Side-chain edits in a nanobody against a FlgD Ig-like domain

The site posed the chemical problem of recognising a surface made mostly of loops, where backbone groups and the amides of asparagine and glutamine lie among a few hydrophobic side chains. A binder must replace the water around those polar groups while also fitting the nonpolar patches. The target was a bacterial FlgD Ig-like domain-containing protein, and the binder a 114-residue nanobody (VHH). Binding was never measured; every structure and effect described here came from computational prediction.

Target sequence: MKRYAWAVLGLGLGVAGMQAAWGQTPQPTVELKQNYPNPFNPATTIPFSLSGDLFASGHRPVVSLKIYNVLAQLVAVPILQGTGETLDNLAVSCAGPAGCSYSAYWDGNVRDTGQAAASGVYIYQLVVDGRRFTKKMIVMK

Starting nanobody sequence: QVQLVETGGGLVQPGGSLRLSCTASGFISSSSNATWYRQAPGKQRELVAVISGSGGNTNYTDSVRGRFTISRDNTKNMVYLQMNSLKPEDTAVYYCNVGSGSSWGQGTQVTVSS

A model of the two together, with the target as the first chain:
Amino acid sequence: MKRYAWAVLGLGLGVAGMQAAWGQTPQPTVELKQNYPNPFNPATTIPFSLSGDLFASGHRPVVSLKIYNVLAQLVAVPILQGTGETLDNLAVSCAGPAGCSYSAYWDGNVRDTGQAAASGVYIYQLVVDGRRFTKKMIVMK
Amino acid sequence: QVQLVETGGGLVQPGGSLRLSCTASGFISSSSNATWYRQAPGKQRELVAVISGSGGNTNYTDSVRGRFTISRDNTKNMVYLQMNSLKPEDTAVYYCNVGSGSSWGQGTQVTVSS
Repeated sequence: MKRYAWAVLGLGLGVAGMQAAWGQTPQPTVELKQNYPNPFNPATTIPFSLSGDLFASGHRPVVSLKIYNVLAQLVAVPILQGTGETLDNLAVSCAGPAGCSYSAYWDGNVRDTGQAAASGVYIYQLVVDGRRFTKKMIVMK
Repeated sequence: QVQLVETGGGLVQPGGSLRLSCTASGFISSSSNATWYRQAPGKQRELVAVISGSGGNTNYTDSVRGRFTISRDNTKNMVYLQMNSLKPEDTAVYYCNVGSGSSWGQGTQVTVSS
């Protein structure tokens, strides 16, 4: 949940109001972004980012990204672009102190059948160290 | 299990062309999408091209769009990558995958000497 506190009430006496007006805007530690293209056929990229705080003390966040249909059935587990590793309990690394951006790639095939997914709405769920984030995407053949 | 064999790699000069082939030893459904990947020395594996099961839709990574063409022949269980206007940056081992297969073939080496 993102919060922006631009509403500084002028009712406060100057010292207190000035301190409240300059509070830092919260930054998300995990951001799951909209896939592109969307709608797509046959394939799409799912971007996400992890802030540097998640890697503190040499920690490697454990990441899963899974694709479900509207019946909550698992359809696919995409791969991490660049490495080709499956995003299923994958410990990731980041050299950047502010964090890193990642791209998950789905070729549009259903894992269990090896067949291209049908047109429709699909849900992708990112899990980072047990925290869950979801968005939806559209296959349009 | 489906096994994939990539062929057609070789040494070419910049500006040259190669055609890669992917042969599956098992059944390939015309309902499955096919993908070419590549991995250069010291680099991570990257997507190159994808083709829908019917062959009617394709997608390419930006660095190859307009130069590479993915195609398939479902009657022969073959997937192809026509590579034109090759550059030294295209030097890599190329891998195909069909469906959500977890197995990789040995790949085929493409070397573009400057």

Numbering is sequential along each chain, not an antibody scheme, and residues belong to the nanobody unless marked as the target's. Each variant was built from and compared with the incumbent, the best design up to that point.

Variant 1. Asn33Lys replaced a CDR1 residue that lay against target Pro42 and Asn109, hydrogen-bonded to the backbone of target Asp107, and bonded through its own backbone to target Asn109. The predicted effect was strongly negative, and the complex could not be modelled reliably. The long, charged lysine probably could not reproduce the close fit and hydrogen bonding of the short amide.

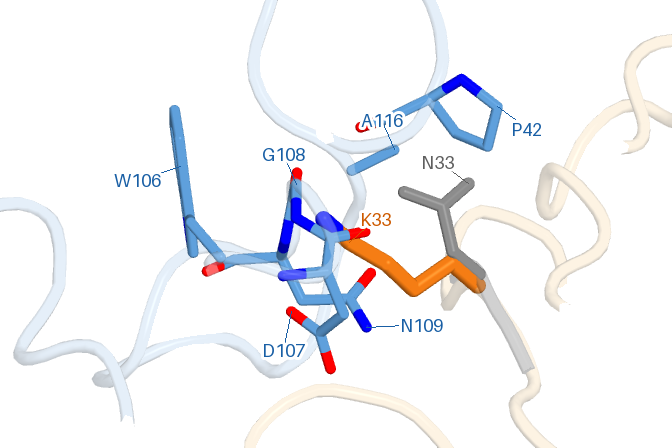
Asn33Lys laid onto the incumbent's pose near target Pro42, Asp107 and Asn109, with the old side chain gray, the new one orange and target residues blue. Throughout, dashed lines are the polar contacts of just the one model drawn; some don't hold up in repeat predictions, and the text doesn't count them.

Variant 2. Ser29Asn and Ser32Gln in CDR1 were combined with Ile51Leu in CDR2 and Gly99Ser in CDR3. Ser32 had hydrogen-bonded to the backbone of target Gly114, while the others only grazed the target. The variant was a much poorer predicted binder, with no dependable binding geometry. Three edits added bulk, but the responsible change could not be identified.

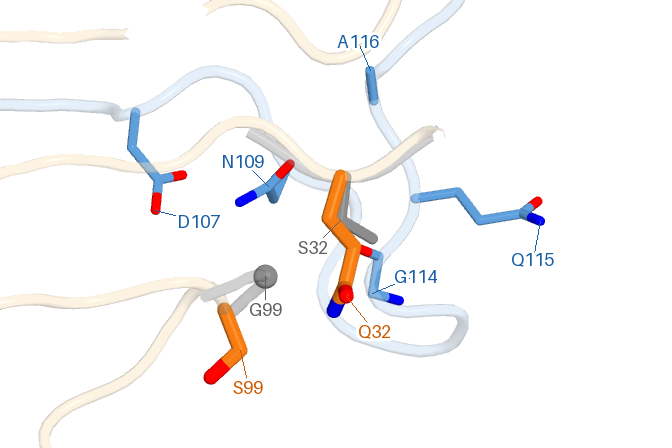
Ser32Gln and Gly99Ser near target Asp107, Asn109 and Gly114.

Variant 3. Ser31Asn altered a CDR1 residue that rested against target Gln115 and shared a backbone-to-backbone hydrogen bond with target Ala116. The edit was expected to reduce affinity sharply, and the nanobody's placement became uncertain. The original contacts did not explain so large a loss, since asparagine could in principle keep both.

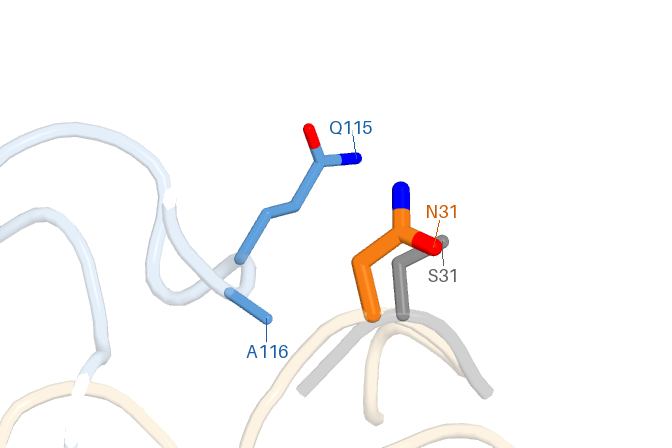
Ser31Asn laid onto the incumbent's pose beside target Gln115 and Ala116.

Variant 4. Ser32Asp and Ser100Asn exchanged two serines that hydrogen-bonded to target backbone, at Gly114 and Asn109 respectively; Ser100, in CDR3, also contacted target Arg111. Their predicted effect was strongly negative, and no reliable complex emerged. Aspartate cannot normally donate a hydrogen bond as serine does, which may have mattered, although neither edit was tested alone.

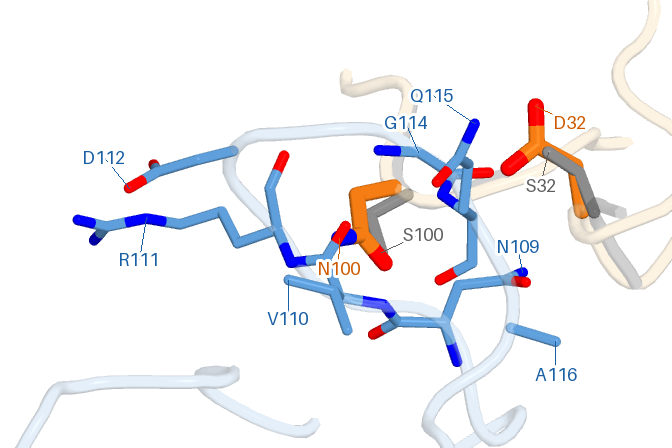
Ser32Asp and Ser100Asn laid onto the incumbent's pose near target Asn109, Arg111 and Gly114.

Variant 5. Ser32Lys, made alone, removed the hydroxyl that bonded to the backbone of target Gly114. This gave a much better predicted binder, which became the incumbent. Lys32 lay against target Gly114 without that bond. Elsewhere, Leu47 met target Gln81, the Val98 backbone hydrogen-bonded to target Asn109, and Trp104 bonded to the backbone of target Gly84. The lysine's methylene chain may have covered the exposed glycine while the whole nanobody settled into a closer fit.

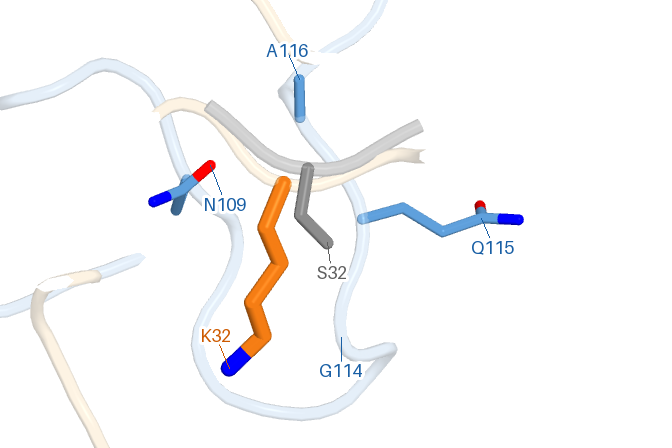
Ser32Lys beside target Gly114, Gln115 and Ala116.

Variant 6. Lys32Ala and Asn33Lys shortened the side chain covering target Gly114 and replaced the asparagine engaging target Pro42, Asp107 and Asn109. The pair was expected to reduce affinity greatly, and its binding mode was unresolved. Asn33Lys had been damaging alone in variant 1 and was plausibly sufficient here, leaving the cost of alanine unknown.

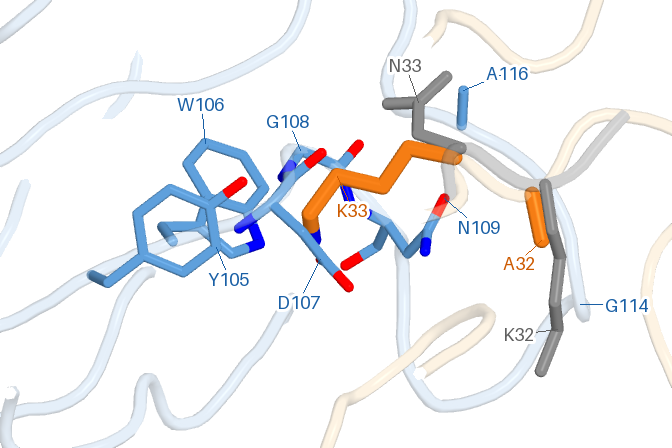
Lys32Ala and Asn33Lys laid onto the incumbent's pose near target Asp107, Asn109 and Gly114.

Variant 7. Ser31Gly removed the side chain beside target Gln115, and Val98Ile enlarged a CDR3 residue whose backbone bonded to target Asn109. The predicted effect was neutral, and the incumbent was retained. Gly31 lost the contact with target Gln115 but kept the backbone bond to target Ala116, while Ile98 only brushed target Asn109. The side chain at 31 therefore seemed dispensable in this setting, unless the edits offset one another.

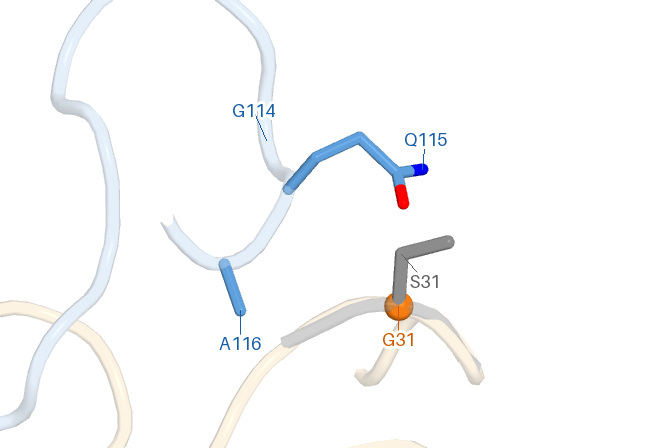
Ser31Gly beside target Gln115 and Ala116.

Variant 8. Asn57Val changed a CDR2 residue lying against target Asn41. The result was a far poorer predicted binder. Val57 still touched target Asn41, so contact alone was not enough. A branched hydrocarbon may have been a poor neighbour for that polar residue, or may have altered the shape of CDR2.

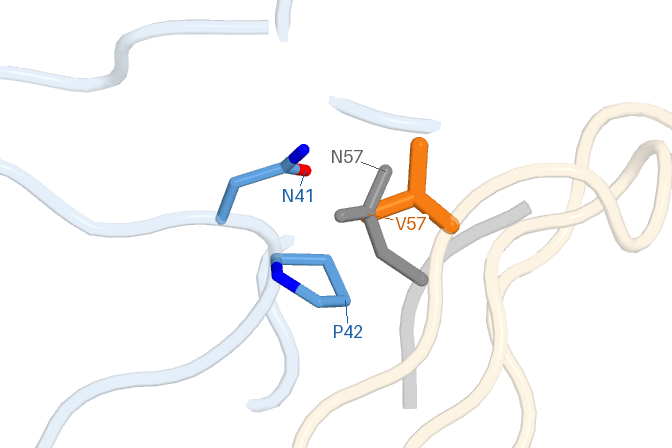
Asn57Val beside target Asn41 and Pro42.

Variant 9. Ser31Tyr, Lys32Arg and Asn33Asp rewrote the CDR1 stretch that contacted target Pro42, Asp107, Asn109 and Gly114 to Ala116, while Ser100Ala altered a residue now only skimming target Val77. The predicted effect was strongly negative, with no trustworthy placement. Asp33 would have lost the amide's hydrogen-bond donor and brought negative charge near target Asp107, one possible cause among several.

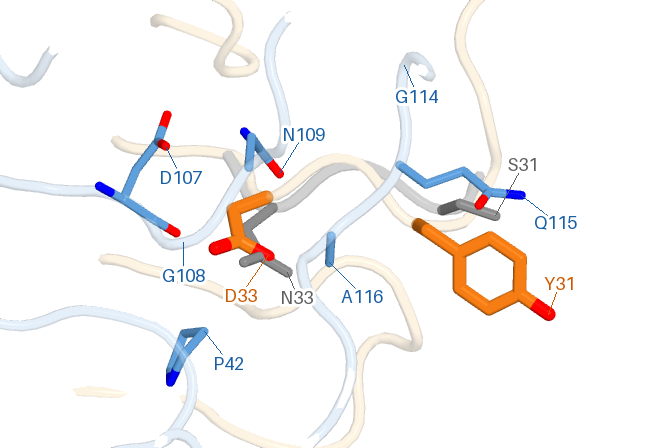
Ser31Tyr and Asn33Asp laid onto the incumbent's pose near target Asp107, Asn109 and Gln115.

Variant 10. Asn57Gly deleted the side chain next to target Asn41. It was expected to reduce affinity severely, and the model settled on no clear arrangement. Taken with Asn57Val, this suggested that the position needed a polar side chain, although glycine may also have loosened the loop.

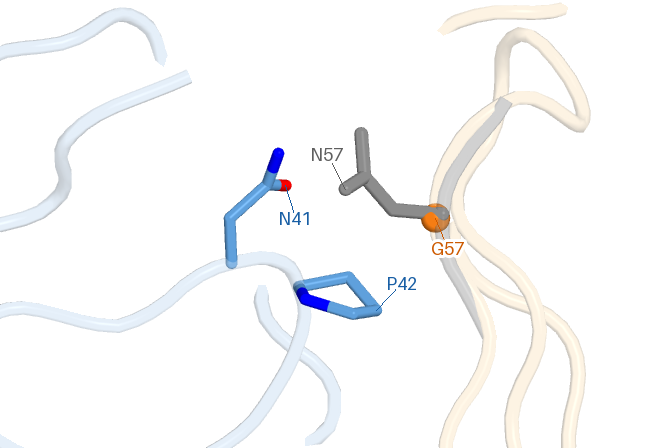
Asn57Gly laid onto the incumbent's pose beside target Asn41 and Pro42.

Variant 11. Ser29Thr, Asn33Tyr, Asn57Glu and Ser100Arg touched all three CDRs. The serines had made marginal contact with target Gly114 and Val77, respectively; Asn33 had bonded to target Asp107 and Asn109, and Asn57 had adjoined target Asn41. The variant was a much poorer predicted binder and could not be positioned with confidence. Both asparagines had proved sensitive to single edits, so either replacement might have accounted for the loss.

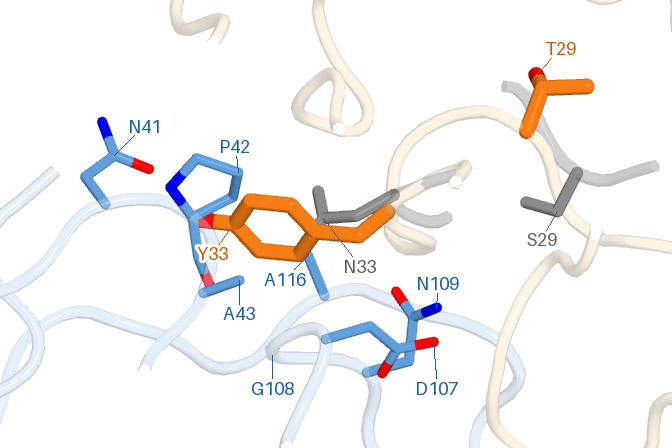
Ser29Thr and Asn33Tyr laid onto the incumbent's pose, with target Pro42, Asp107 and Asn109.

Variant 12. Val50Phe and Ser100Trp introduced aromatic rings where valine, in CDR2, had fitted against target Pro42 and Ala43, and serine had grazed target Val77. A large negative effect was predicted, and the complex was poorly defined. Crowding was a likely cause, though it could not be assigned to either ring.

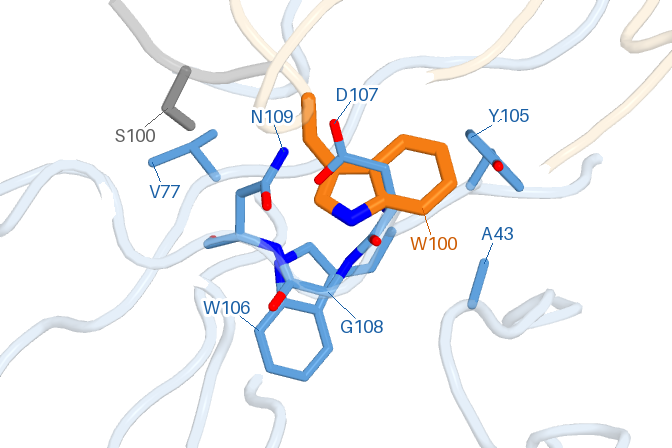
Ser100Trp laid onto the incumbent's pose near target Val77, Tyr105 and Asp107.

Variant 13. Lys32Phe accompanied the CDR3 edits Val98Asp, Gly99Ile and Ser100Pro. Lys32 had covered target Gly114, the Val98 backbone had bonded to target Asn109, and Gly99 and Ser100 had lightly touched the target. Together the edits were expected to reduce affinity greatly, and no reliable geometry was found. Replacing a flexible glycine and adding proline could have distorted CDR3, but the contributions were inseparable.

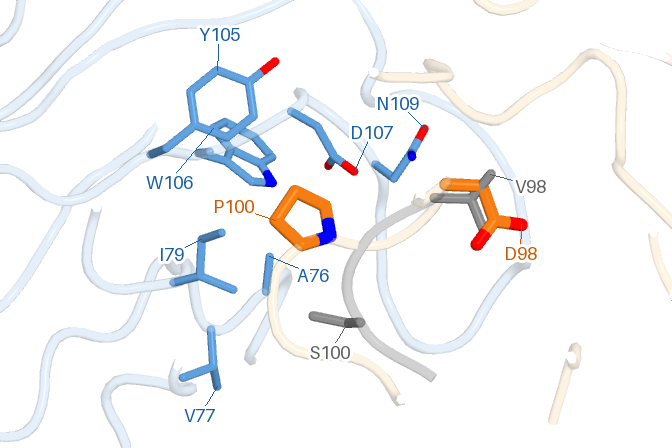
Val98Asp and Ser100Pro laid onto the incumbent's pose near target Val77, Asp107 and Asn109.

Variant 14. Ser29Ile and Ser31Asp in CDR1 were joined by Gly53Ser and Asn57Ser in CDR2. Ser29 had brushed target Gly114, Ser31 had engaged target Gln115 and Ala116, Gly53 had made no persistent contact, and Asn57 had adjoined target Asn41. The predicted effect was positive, and all four edits entered the new incumbent. Asp31 added a hydrogen bond to target Gln115, and Ser57 added one to the backbone of target Asn41, both keeping their earlier contacts. Ile29 had no lasting contact, and Ser53 skimmed target Ala116 and Lys141. Asn33 gained bonds to target Asn109 and the backbone of target Gly108. Better polar pairing probably helped, but no single edit could be credited.

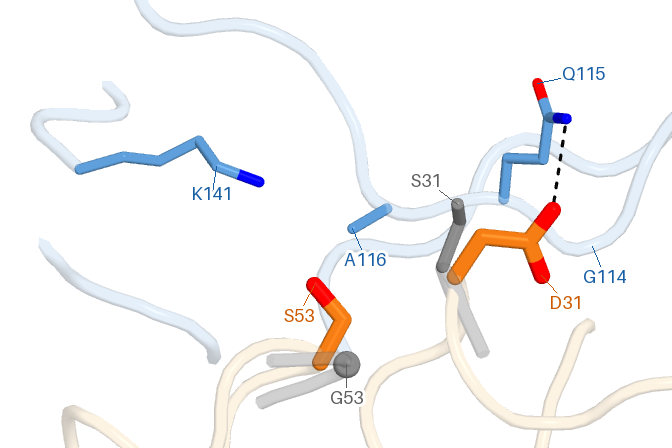
Ser31Asp and Gly53Ser near target Gln115, Ala116 and Lys141.

Variant 15. Ser52Phe enlarged a CDR2 residue resting on target Pro42, and Gly99Ala added a methyl group where glycine had just reached target Asp107 and Asn109. This was a far poorer predicted binder, without a well-defined complex. Either position may have lacked room for the extra atoms.

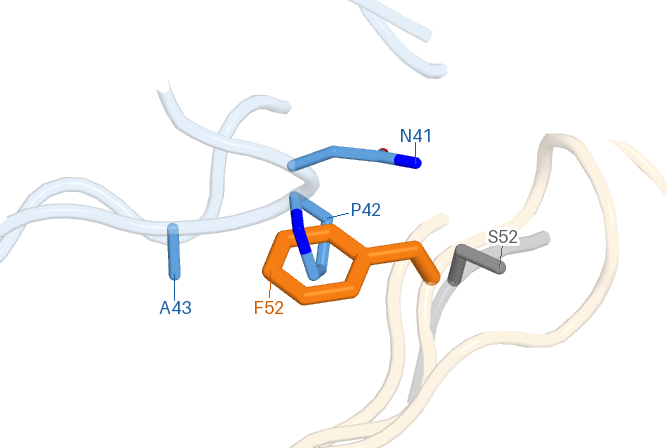
Ser52Phe laid onto the incumbent's pose beside target Asn41, Pro42 and Ala43.

Variant 16. Asp31Asn neutralised the residue hydrogen-bonded to target Gln115, and Val50Asn put an amide in place of the hydrocarbon against target Pro42 and Ala43. Predicted affinity was essentially unchanged, so the incumbent stayed. Asn31 lost the bond to target Gln115 but kept its other contacts. Asn50 left target Ala43, still touched target Pro42 and bonded to target Tyr105, while Asn59 gained a bond to the backbone of target Asn41. Gains and losses may have balanced. The contrast with variant 3 suggested that tolerance of Asn31 depended on the surrounding sequence.

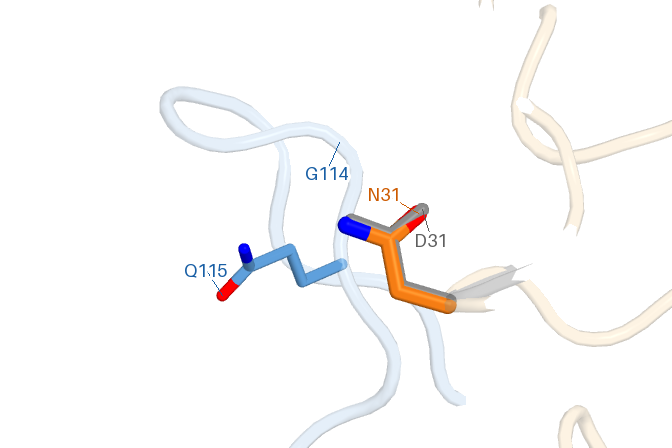
Asp31Asn beside target Gly114 and Gln115.

Variant 17. Ser100Asp placed a carboxylate where serine had lightly touched target Val77, Ile79 and Asp107. The edit was expected to reduce affinity and was not kept. Asp100 made no sustained contact with the target, perhaps because its charge was repelled by target Asp107 and ill suited to the hydrophobic neighbours.

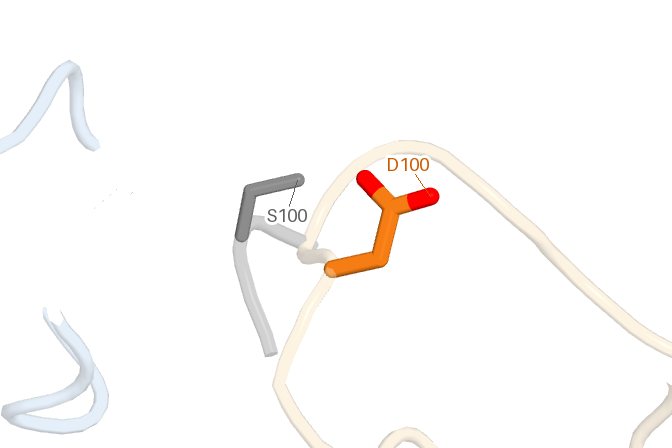
Ser100Asp, with no target residue near enough to be drawn.

Variant 18. Ser54Asp in CDR2 and Gly101Arg in CDR3 added opposite charges; Ser54 had made no regular contact, and Gly101 had only grazed target Ile79. The variant was a better predicted binder and became the incumbent. Neither new residue contacted the target consistently, although Asn33 now also lay against target Ala116. The contacts did not explain the gain, which may have arisen indirectly from loop conformation.

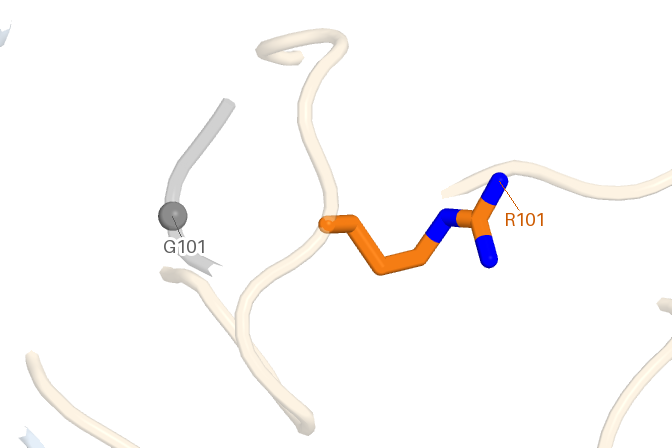
Gly101Arg, with the earlier binder laid onto the variant's pose and no target residue near enough to be drawn.

Variant 18 was the best design overall, a far better predicted binder than the start, with a confidently modelled interface. It carried Ser29Ile, Ser31Asp, Ser32Lys, Gly53Ser, Ser54Asp, Asn57Ser and Gly101Arg.

Final nanobody sequence: QVQLVETGGGLVQPGGSLRLSCTASGFIISDKNATWYRQAPGKQRELVAVISSDGGSTNYTDSVRGRFTISRDNTKNMVYLQMNSLKPEDTAVYYCNVGSRSSWGQGTQVTVSS

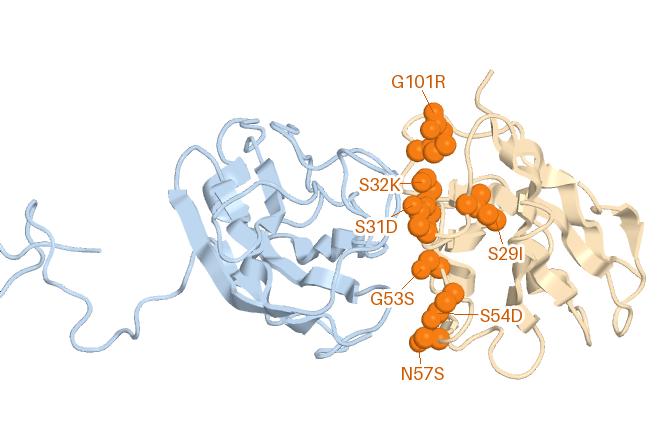
The final complex, with the target pale blue, the nanobody pale orange and side chains differing from the start as orange spheres.

The predictions favored an interface anchored by CDR1. Asn33 supplied a compact amide that contacted target Pro42 and Ala116 and hydrogen-bonded to target Asp107, Gly108 and Asn109. Lysine at 32, against target Gly114, was the only edit shown to help alone. Position 31 held a backbone bond to target Ala116, and aspartate there added a bond to target Gln115 that appeared optional.

In CDR2, the preferred designs had a small polar residue at 57, serine or asparagine, beside target Asn41, and compact residues at 50 and 52 against target Pro42. Ser100 in CDR3 hydrogen-bonded to target Asp107 in the final model. Thr35, Tyr37 and Leu47 gathered around target Tyr105, with Tyr37 also meeting target Ile79, Leu47 meeting target Gln81, and Gln44 and Arg45 engaging target Gly82; these five positions were never edited.

The predictions disfavored lysine at 33, valine or glycine at 57, and aspartate at 100. They also argued against aromatic side chains at 31 to 33, 50, 52 and 100, and against replacing Gly99, though those changes were seen only in combination with others.